# A Nanobody Against a Mannose-6-Phosphate Isomerase Domain

The surface covered by this nanobody is a patch of β-strands and flanking loops, where hydrophobic side chains lie among charged and polar ones. It belongs to a mannose-6-phosphate isomerase type II C-terminal domain-containing protein from the Parcubacteria group. All structures and binding effects described here are computed, and none has been measured.

Target sequence: MSEIKPFQVERPWGNFRQFNLNSLVTVKIVTIKKNEELSLQSHAKRAEFWKVMEGSGIIEIGNEKYNAQIGDEYNVSVGAKHRATAGPSGLTFLEIDTGNFEENDEVRYEDKYGRA

Starting nanobody: QVQLQESGGGLVQAGGSLRLSCAASGSSGDIIYMGWYRQAPGKEREFVAGIISNGRPDYADSVKGRFTISRDNAKNTVYLQMNSLKPEDTAVYYCAVIDGRGSGRGPIYRVNYDYWGQGTQVTVSS

The predicted pose of the binder on its target:
Amino acid sequence: MSEIKPFQVERPWGNFRQFNLNSLVTVKIVTIKKNEELSLQSHAKRAEFWKVMEGSGIIEIGNEKYNAQIGDEYNVSVGAKHRATAGPSGLTFLEIDTGNFEENDEVRYEDKYGRA
Amino acid sequence: QVQLQESGGGLVQAGGSLRLSCAASGSSGDIIYMGWYRQAPGKEREFVAGIISNGRPDYADSVKGRFTISRDNAKNTVYLQMNSLKPEDTAVYYCAVIDGRGSGRGPIYRVNYDYWGQGTQVTVSS
């Protein structure tokens, strides 16, 4: 299952950055309200690529925690535990999923909202 | 520019308690994470506890169940309640914060923080 590996192409008018070419992906924009967080979870059939678009927060992948800033990019490998927590200004990121996206393909380990 | 003001260190008998405080001033309001590190003589600075702006705490294994971190967002102040203190807890304790506009690309558990306090000494006698 291929992870997203973006690259940039230069042109006389500027450039573009390519994330995917001719393969099926699921694309979402995830918006987390200030000081809210996603469940700590993993997926068996997909990898995820995240690019921070707005705000800031803490991103957990595996055993690591990262200070997430606008423009930062992350790959969540198949099976990796992950969670995003928004700071006081909220957190919005682009998500591109490779592999088989299924709503049921989720193991929740911790959930602030009682769904684990 | 954020300034950190630590207090609450001192000398205490083994089994005793101390409460550390760290107030952040000069903040633009985007303090994401506040944490405590410690450094014993001859040792590297090590993570003790941290807390995200949403209130989620994180603890080093050596202090779980004995230390409690909390945060007052209105005052930009973090607290570390240290119970059942041991001589091994003797160290200089440093407050640190991550601003949402900081340099933040590495893992946060290392000394990758935007602002640090000057430290407060905690000494636990047997």

Numbering runs sequentially along each chain and follows no antibody scheme. Every substitution is in the nanobody, mainly in its binding loops, CDR1, CDR2 and CDR3. Each round modifies the best design so far, called the baseline, and is compared with it.

## Round 1

The substitutions are isoleucine 52 to serine in CDR2, with glycine 100 to proline and glycine 102 to histidine in CDR3. Ile52 rests on target Ile58 and Thr85, and both glycine backbones hydrogen-bond to target Gln69.

Computed binding goes down sharply, and no reliable docking emerges. Serine offers less hydrophobic surface and proline restricts the backbone, so either could contribute. The baseline stays.

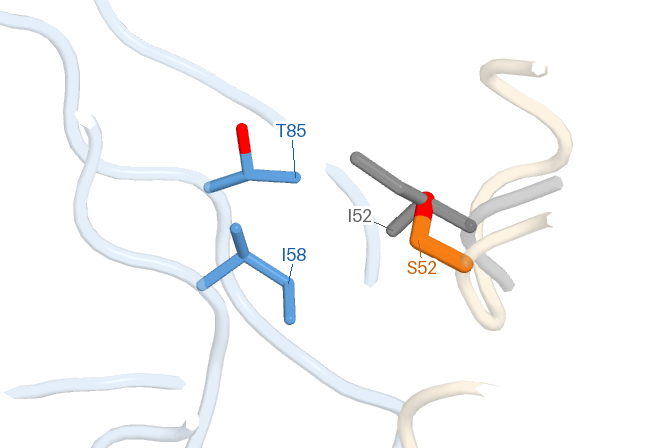
Isoleucine 52 to serine near target Ile58 and Thr85, with the old side chain gray, the new one orange and target residues blue. The close-ups each come from a single predicted structure, whose polar contacts are dashed; some don't hold up in repeat predictions, and the text doesn't count them.

## Round 2

This round changes serine 53 to alanine, aspartate 58 to alanine and tyrosine 109 to leucine. Ser53 hydrogen-bonds to target Asn35 and touches Pro88, Asp58 forms a salt bridge with target Lys65, and Tyr109 grazes target Glu64.

The set is predicted to destabilize the complex severely and is dropped. Its placement is uncertain, but removing polar partners from CDR2 is a plausible cause.

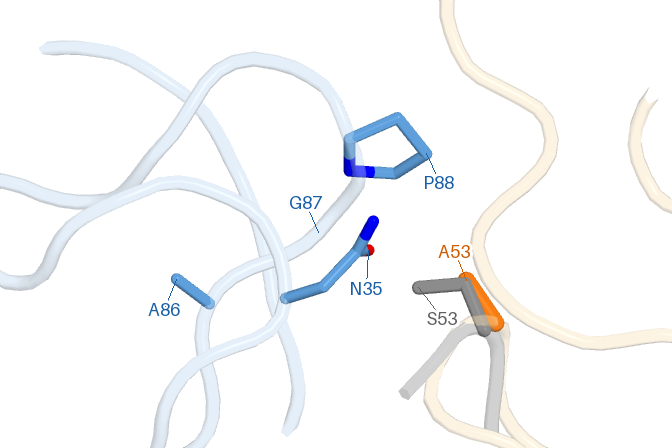
Serine 53 to alanine beside target Asn35 and Pro88.

## Round 3

Tyr33 in CDR1 lies against target Ile58, Gly100 bonds to target Gln69, and Gly104 skims target Asn67. The changes are tyrosine 33 to arginine, glycine 100 to asparagine and glycine 104 to asparagine.

Computed binding falls steeply, leaving the baseline in place. No trustworthy structure results, though a charged group may be a poor neighbor for target Ile58.

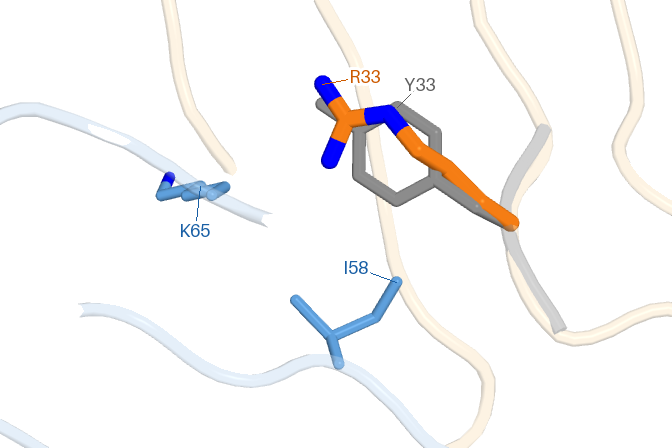
Tyrosine 33 to arginine near target Ile58 and Lys65, with the variant overlaid on the earlier pose.

## Round 4

CDR3 receives aspartate 99 to threonine, glycine 102 to leucine and isoleucine 108 to aspartate. Asp99 brushes target Gln69, to which Gly102 bonds. Ile108 pairs its backbone with target Lys65 and lies along Lys65, Tyr66 and Asn67.

A large destabilization is predicted, and the baseline holds. The variant has no clear binding mode, perhaps partly because aspartate suits strand pairing and packing less well than isoleucine.

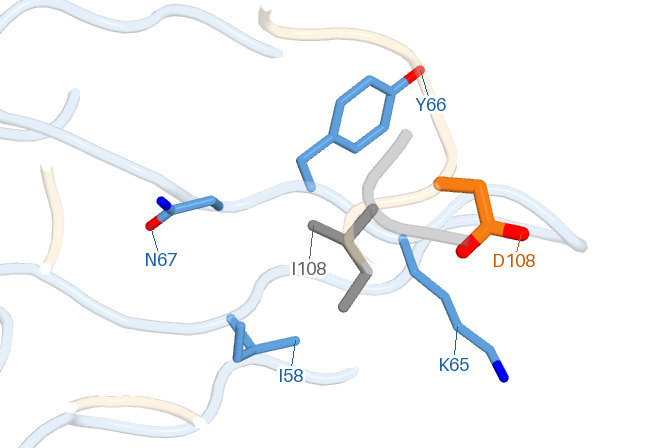
Isoleucine 108 to aspartate by target Ile58, Lys65, Tyr66 and Asn67.

## Round 5

Here isoleucine 32 to tyrosine accompanies isoleucine 98 to tyrosine and glycine 100 to serine. Ile32 covers target Ser56, Gly57 and Ile58, Ile98 contacts target Asn67, and Gly100 bonds to target Gln69.

Computed binding drops far below the baseline, which is retained. The docking is unresolved, but the added rings could crowd the interface.

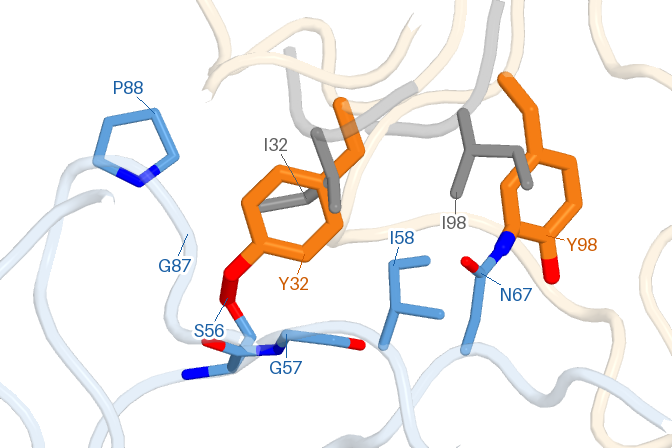
Isoleucines 32 and 98 to tyrosine near target Gly57, Ile58 and Asn67.

## Round 6

CDR1 takes aspartate 30 to serine, isoleucine 32 to valine and tyrosine 33 to lysine. Asp30 hydrogen-bonds to target Ser89, while Ile32 and Tyr33 both meet target Ile58.

These changes are predicted to destabilize the complex greatly and are discarded. No dependable pose remains, and thinner hydrophobic cover over target Ile58 is one possible reason.

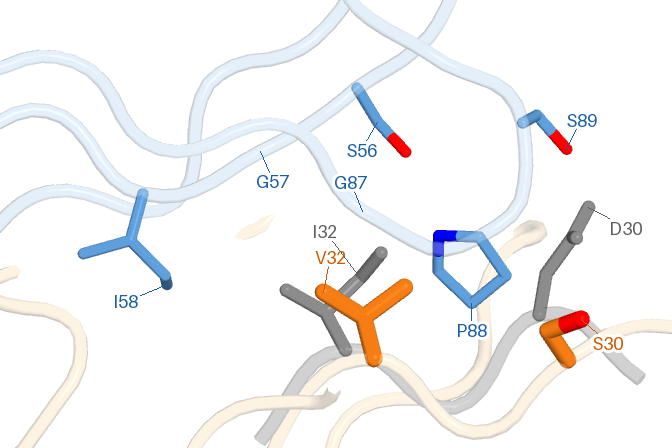
Isoleucine 32 to valine and aspartate 30 to serine near target Ile58 and Ser89, overlaid on the earlier pose.

## Round 7

The substitutions are arginine 56 to lysine, isoleucine 98 to valine and arginine 101 to lysine. Arg56 in CDR2 forms a salt bridge with target Glu37 and lies against the like-charged target Arg83. Ile98 contacts target Asn67, and Arg101 grazes target Gln69.

Computed binding goes down heavily, so the baseline stays. No firm placement is found, suggesting that shape matters at one or more of these sites even when charge is preserved.

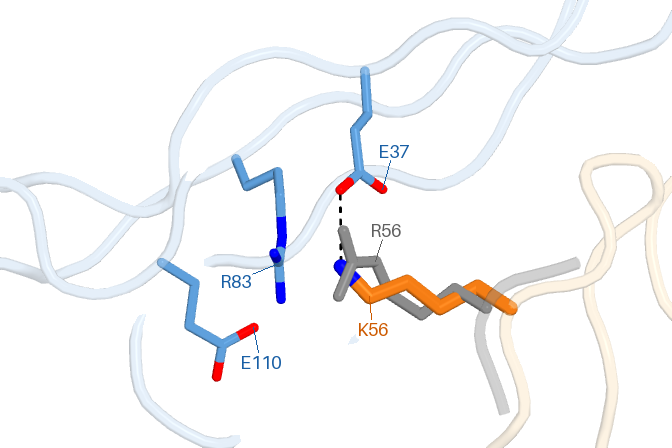
Arginine 56 to lysine near target Glu37, Arg83 and Glu110.

## Round 8

Tyrosine 109 to lysine alters a CDR3 residue that only just reaches target Glu64.

Computed binding is essentially unchanged, and the baseline is kept. Lys109 makes no lasting target contact, so a nearby opposite charge does not guarantee a salt bridge.

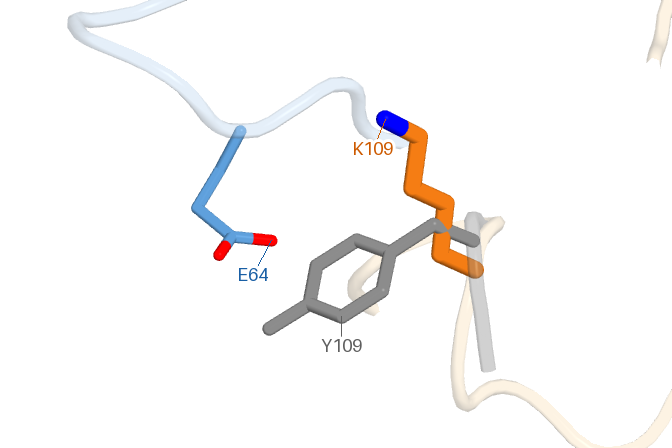
Tyrosine 109 to lysine near target Glu64.

## Round 9

Arginine 56 to glutamine neutralizes the side chain that pairs with target Glu37 beside Arg83.

This substitution alone is predicted to destabilize the complex strongly and is rejected. The docking becomes uncertain. Arginine's charge, reach and flat guanidinium group probably outweigh any repulsion from target Arg83, and the lysine of round 7 preserves only part of that chemistry.

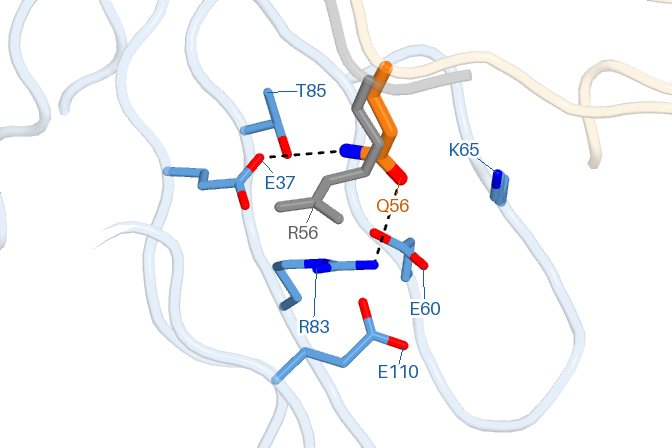
Arginine 56 to glutamine among target Glu37, Glu60, Arg83 and Thr85.

## Round 10

Glycine 104 to lysine adds a side chain where CDR3 lightly touches target Asn67.

Computed binding goes up, and this variant becomes the baseline. Lys104 forms a backbone hydrogen bond with target Asn67, and Asp99 gains one with target Gln69. Ile32 exchanges its contact with target Ile58 for one with Pro88. With no new salt bridge, the benefit may come from settling a flexible loop. The asparagine tried here in round 3 came with other changes and cannot be judged separately.

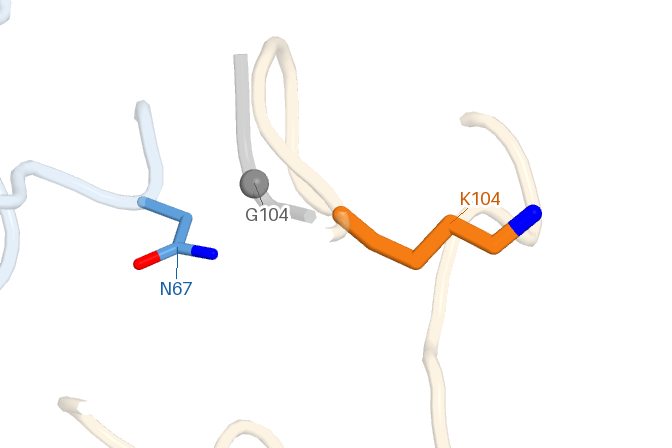
Glycine 104 to lysine beside target Asn67.

## Round 11

Isoleucine 52 to phenylalanine enlarges the side chain resting on target Ile58 and Thr85.

Computed binding stays about level, and the baseline stands. Phe52 keeps those partners and reaches target Lys65. Ile32 regains target Ile58, while Asn54 loses target Thr85, so gains and losses may cancel.

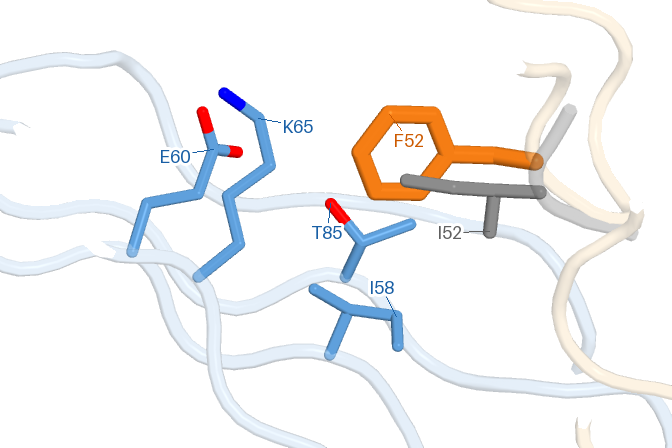
Isoleucine 52 to phenylalanine among target Ile58, Glu60, Lys65 and Thr85.

## Round 12

This round combines aspartate 30 to leucine, serine 53 to lysine and arginine 105 to glutamine. Asp30 and Ser53 hydrogen-bond to target Ser89 and Asn35, respectively. Arg105 in CDR3 lies against target Gln69 and forms a salt bridge with Asp72.

A severe destabilization is predicted, and the baseline remains. The structure is unreliable, and any of these polar interactions could be missed.

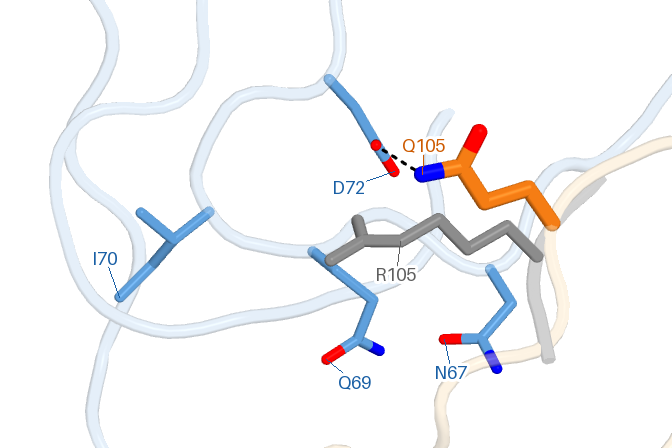
Arginine 105 to glutamine near target Gln69, Ile70 and Asp72.

## Round 13

CDR3 carries arginine 101 to lysine, isoleucine 108 to glutamate and tyrosine 109 to glutamine. Arg101 skims target Gln69, Ile108 pairs with the target strand at Lys65, and Tyr109 now leans on that lysine.

Computed binding plunges, and the set is abandoned. No convincing pose appears. As in round 4, an acid at position 108 is a suspect, though untested alone.

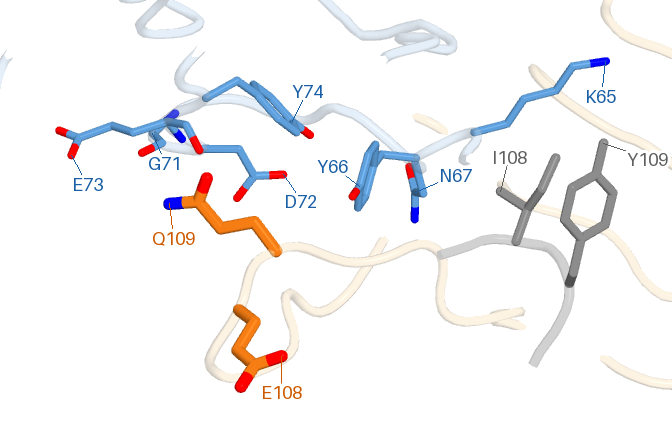
Isoleucine 108 to glutamate and tyrosine 109 to glutamine near target Lys65, Tyr66 and Asn67, overlaid on the earlier pose.

## Round 14

The changes are isoleucine 32 to leucine, serine 53 to alanine and arginine 105 to methionine. Ile32 touches target Ser56, Gly57, Gly87 and Pro88. Ser53 bonds to target Asn35, and Arg105 pairs with target Asp72.

Computed binding goes down, and the baseline is unchanged. Leu32 sits on target Gly57 and Ile58. Ala53 and Met105 keep their packing but lose the hydrogen bond and salt bridge, and Asp30 releases target Ser89. New contacts elsewhere, including a Gly100 backbone bond to target Ser56, apparently fail to compensate.

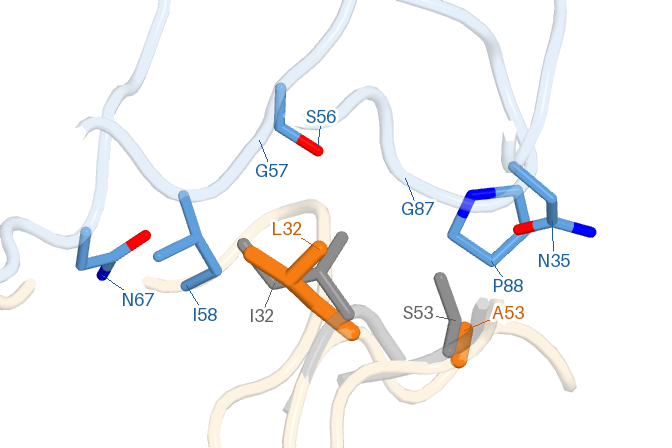
Isoleucine 32 to leucine and serine 53 to alanine near target Asn35, Gly57, Ile58 and Pro88.

## Round 15

Glycine 29 to serine modifies a CDR1 position that grazes target Pro88.

No appreciable change in binding is predicted, so the baseline stays. Ser29 makes the same marginal contact, probably too slight to matter.

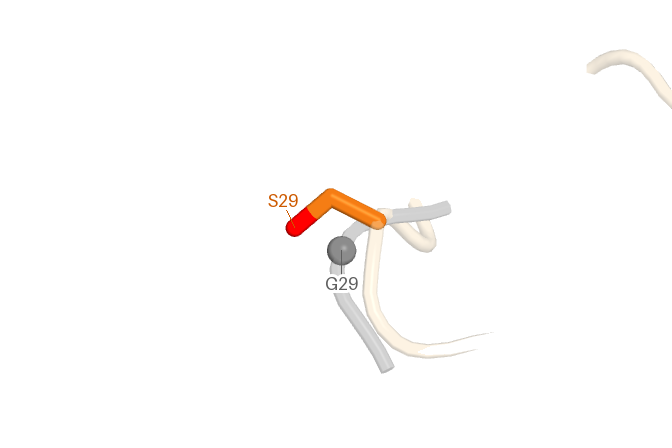
Glycine 29 to serine, with no target residue close enough to draw.

## Round 16

Serine 28 to isoleucine joins glycine 29 to serine and isoleucine 52 to phenylalanine. Ser28 has no persistent target contact, Gly29 skims target Pro88, and Ile52 rests on target Ile58 and Thr85.

The combination is predicted to stabilize the complex and becomes the baseline. Neither Ile28 nor Ser29 steadily touches the target. Phe52 again reaches target Lys65, Ile32 regains target Ile58, and Asn54 bonds to the backbone of target Asn35. Asn54 loses target Thr85, and Asp99 its bond to target Gln69. Since Ser29 and Phe52 are each neutral alone, Ile28 or the combination may shape the loops favorably, but the contacts do not settle this.

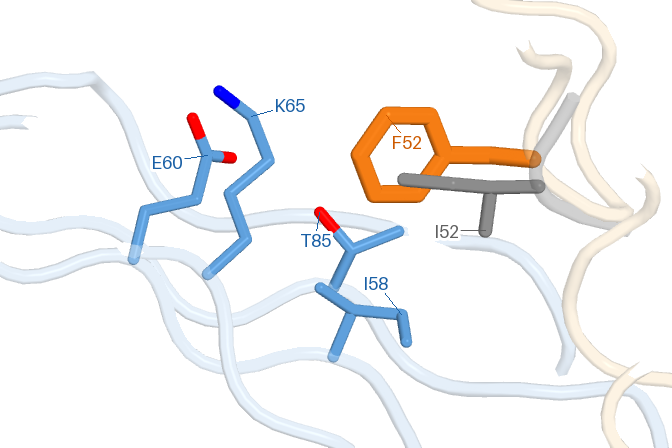
Isoleucine 52 to phenylalanine near target Ile58, Glu60, Lys65 and Thr85.

## Round 17

The substitutions are aspartate 30 to glycine, isoleucine 32 to serine and proline 107 to tryptophan. Asp30 bonds to target Ser89, Ile32 covers target Gly57, Ile58 and Gly87, and Pro107 lies on target Tyr66.

Computed binding goes down drastically, and the baseline holds. The arrangement is uncertain, but CDR1 may lose its grip while tryptophan disturbs CDR3.

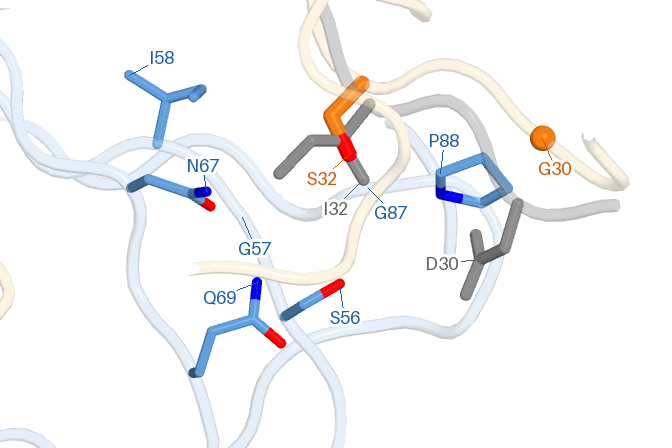
Isoleucine 32 to serine and aspartate 30 to glycine near target Gly57, Ile58 and Gly87.

## Round 18

CDR3 receives glycine 106 to glutamine, isoleucine 108 to lysine and tyrosine 109 to serine. Gly106 and Ile108 pair backbone to backbone with target Asn67 and Lys65, respectively, and Tyr109 packs against and hydrogen-bonds to that lysine.

The set is predicted to destabilize the complex substantially and is not kept. Gln106 has no stable contact, Lys108 moves to target Glu73, and Ser109 only brushes target Tyr66 and Asn67. Arg110 gains a salt bridge with target Glu64, but Tyr33 leaves target Ile58 and Lys104 loses its bond to target Asn67. The loop appears to slip out of its strand pairing.

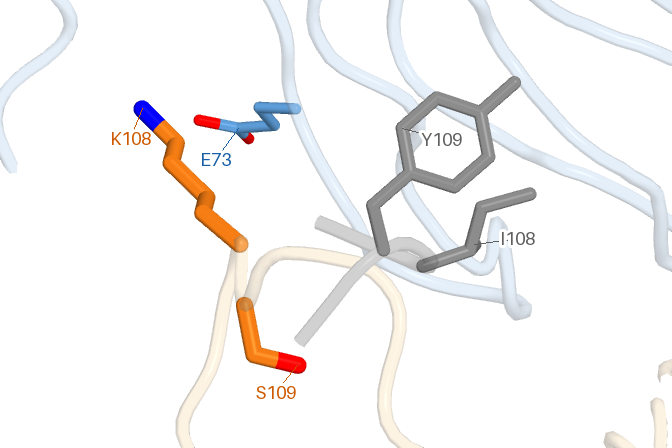
Isoleucine 108 to lysine and tyrosine 109 to serine with target Glu73, the old binder overlaid on the new pose.

## What the Target Wants

The best design comes from round 16 and carries Ile28, Ser29, Phe52 and Lys104. Its computed binding is far above that of the starting nanobody, although the modelled interface is only moderately certain.

Final nanobody: QVQLQESGGGLVQAGGSLRLSCAASGSISDIIYMGWYRQAPGKEREFVAGIFSNGRPDYADSVKGRFTISRDNAKNTVYLQMNSLKPEDTAVYYCAVIDGRGSKRGPIYRVNYDYWGQGTQVTVSS

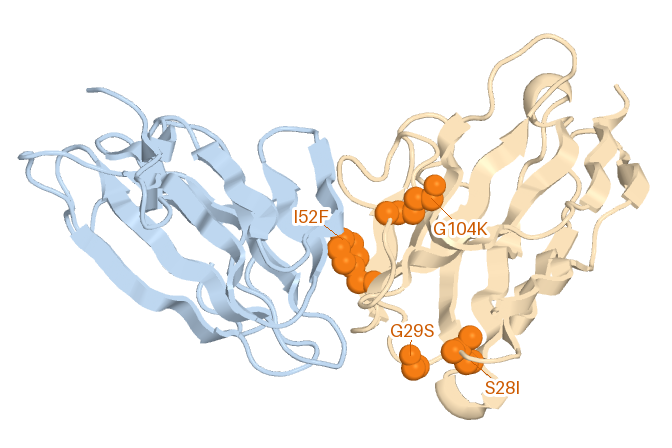
The final complex, with the target pale blue, the nanobody pale orange and side chains that differ from the start as orange spheres.

The predictions favor hydrophobic cover over target Ile58, supplied by Ile32, Tyr33 and either isoleucine or phenylalanine at position 52. They also favor a CDR3 that runs alongside target Lys65 to Asn67, with backbone bonds from Lys104, Gly106 and Ile108 and packing from Ile98, Pro107 and Ile108.

Around this core, the favored side chains are polar. Arg56 has the clearest individual support, and in the final model it pairs with target Glu37 and Glu60. Asp58 complements target Lys65, and Arg105 complements target Asp72. Asp30 hydrogen-bonds to target Ser89, while Ser53 and Asn54 engage target Asn35.

The predictions argue against neutralizing Arg56. More tentatively, because these changes come only in groups, they disfavor charges at positions 33 and 108, small polar residues at 32 and 52, replacing Gly100 or Gly102, and giving up the surrounding salt bridges.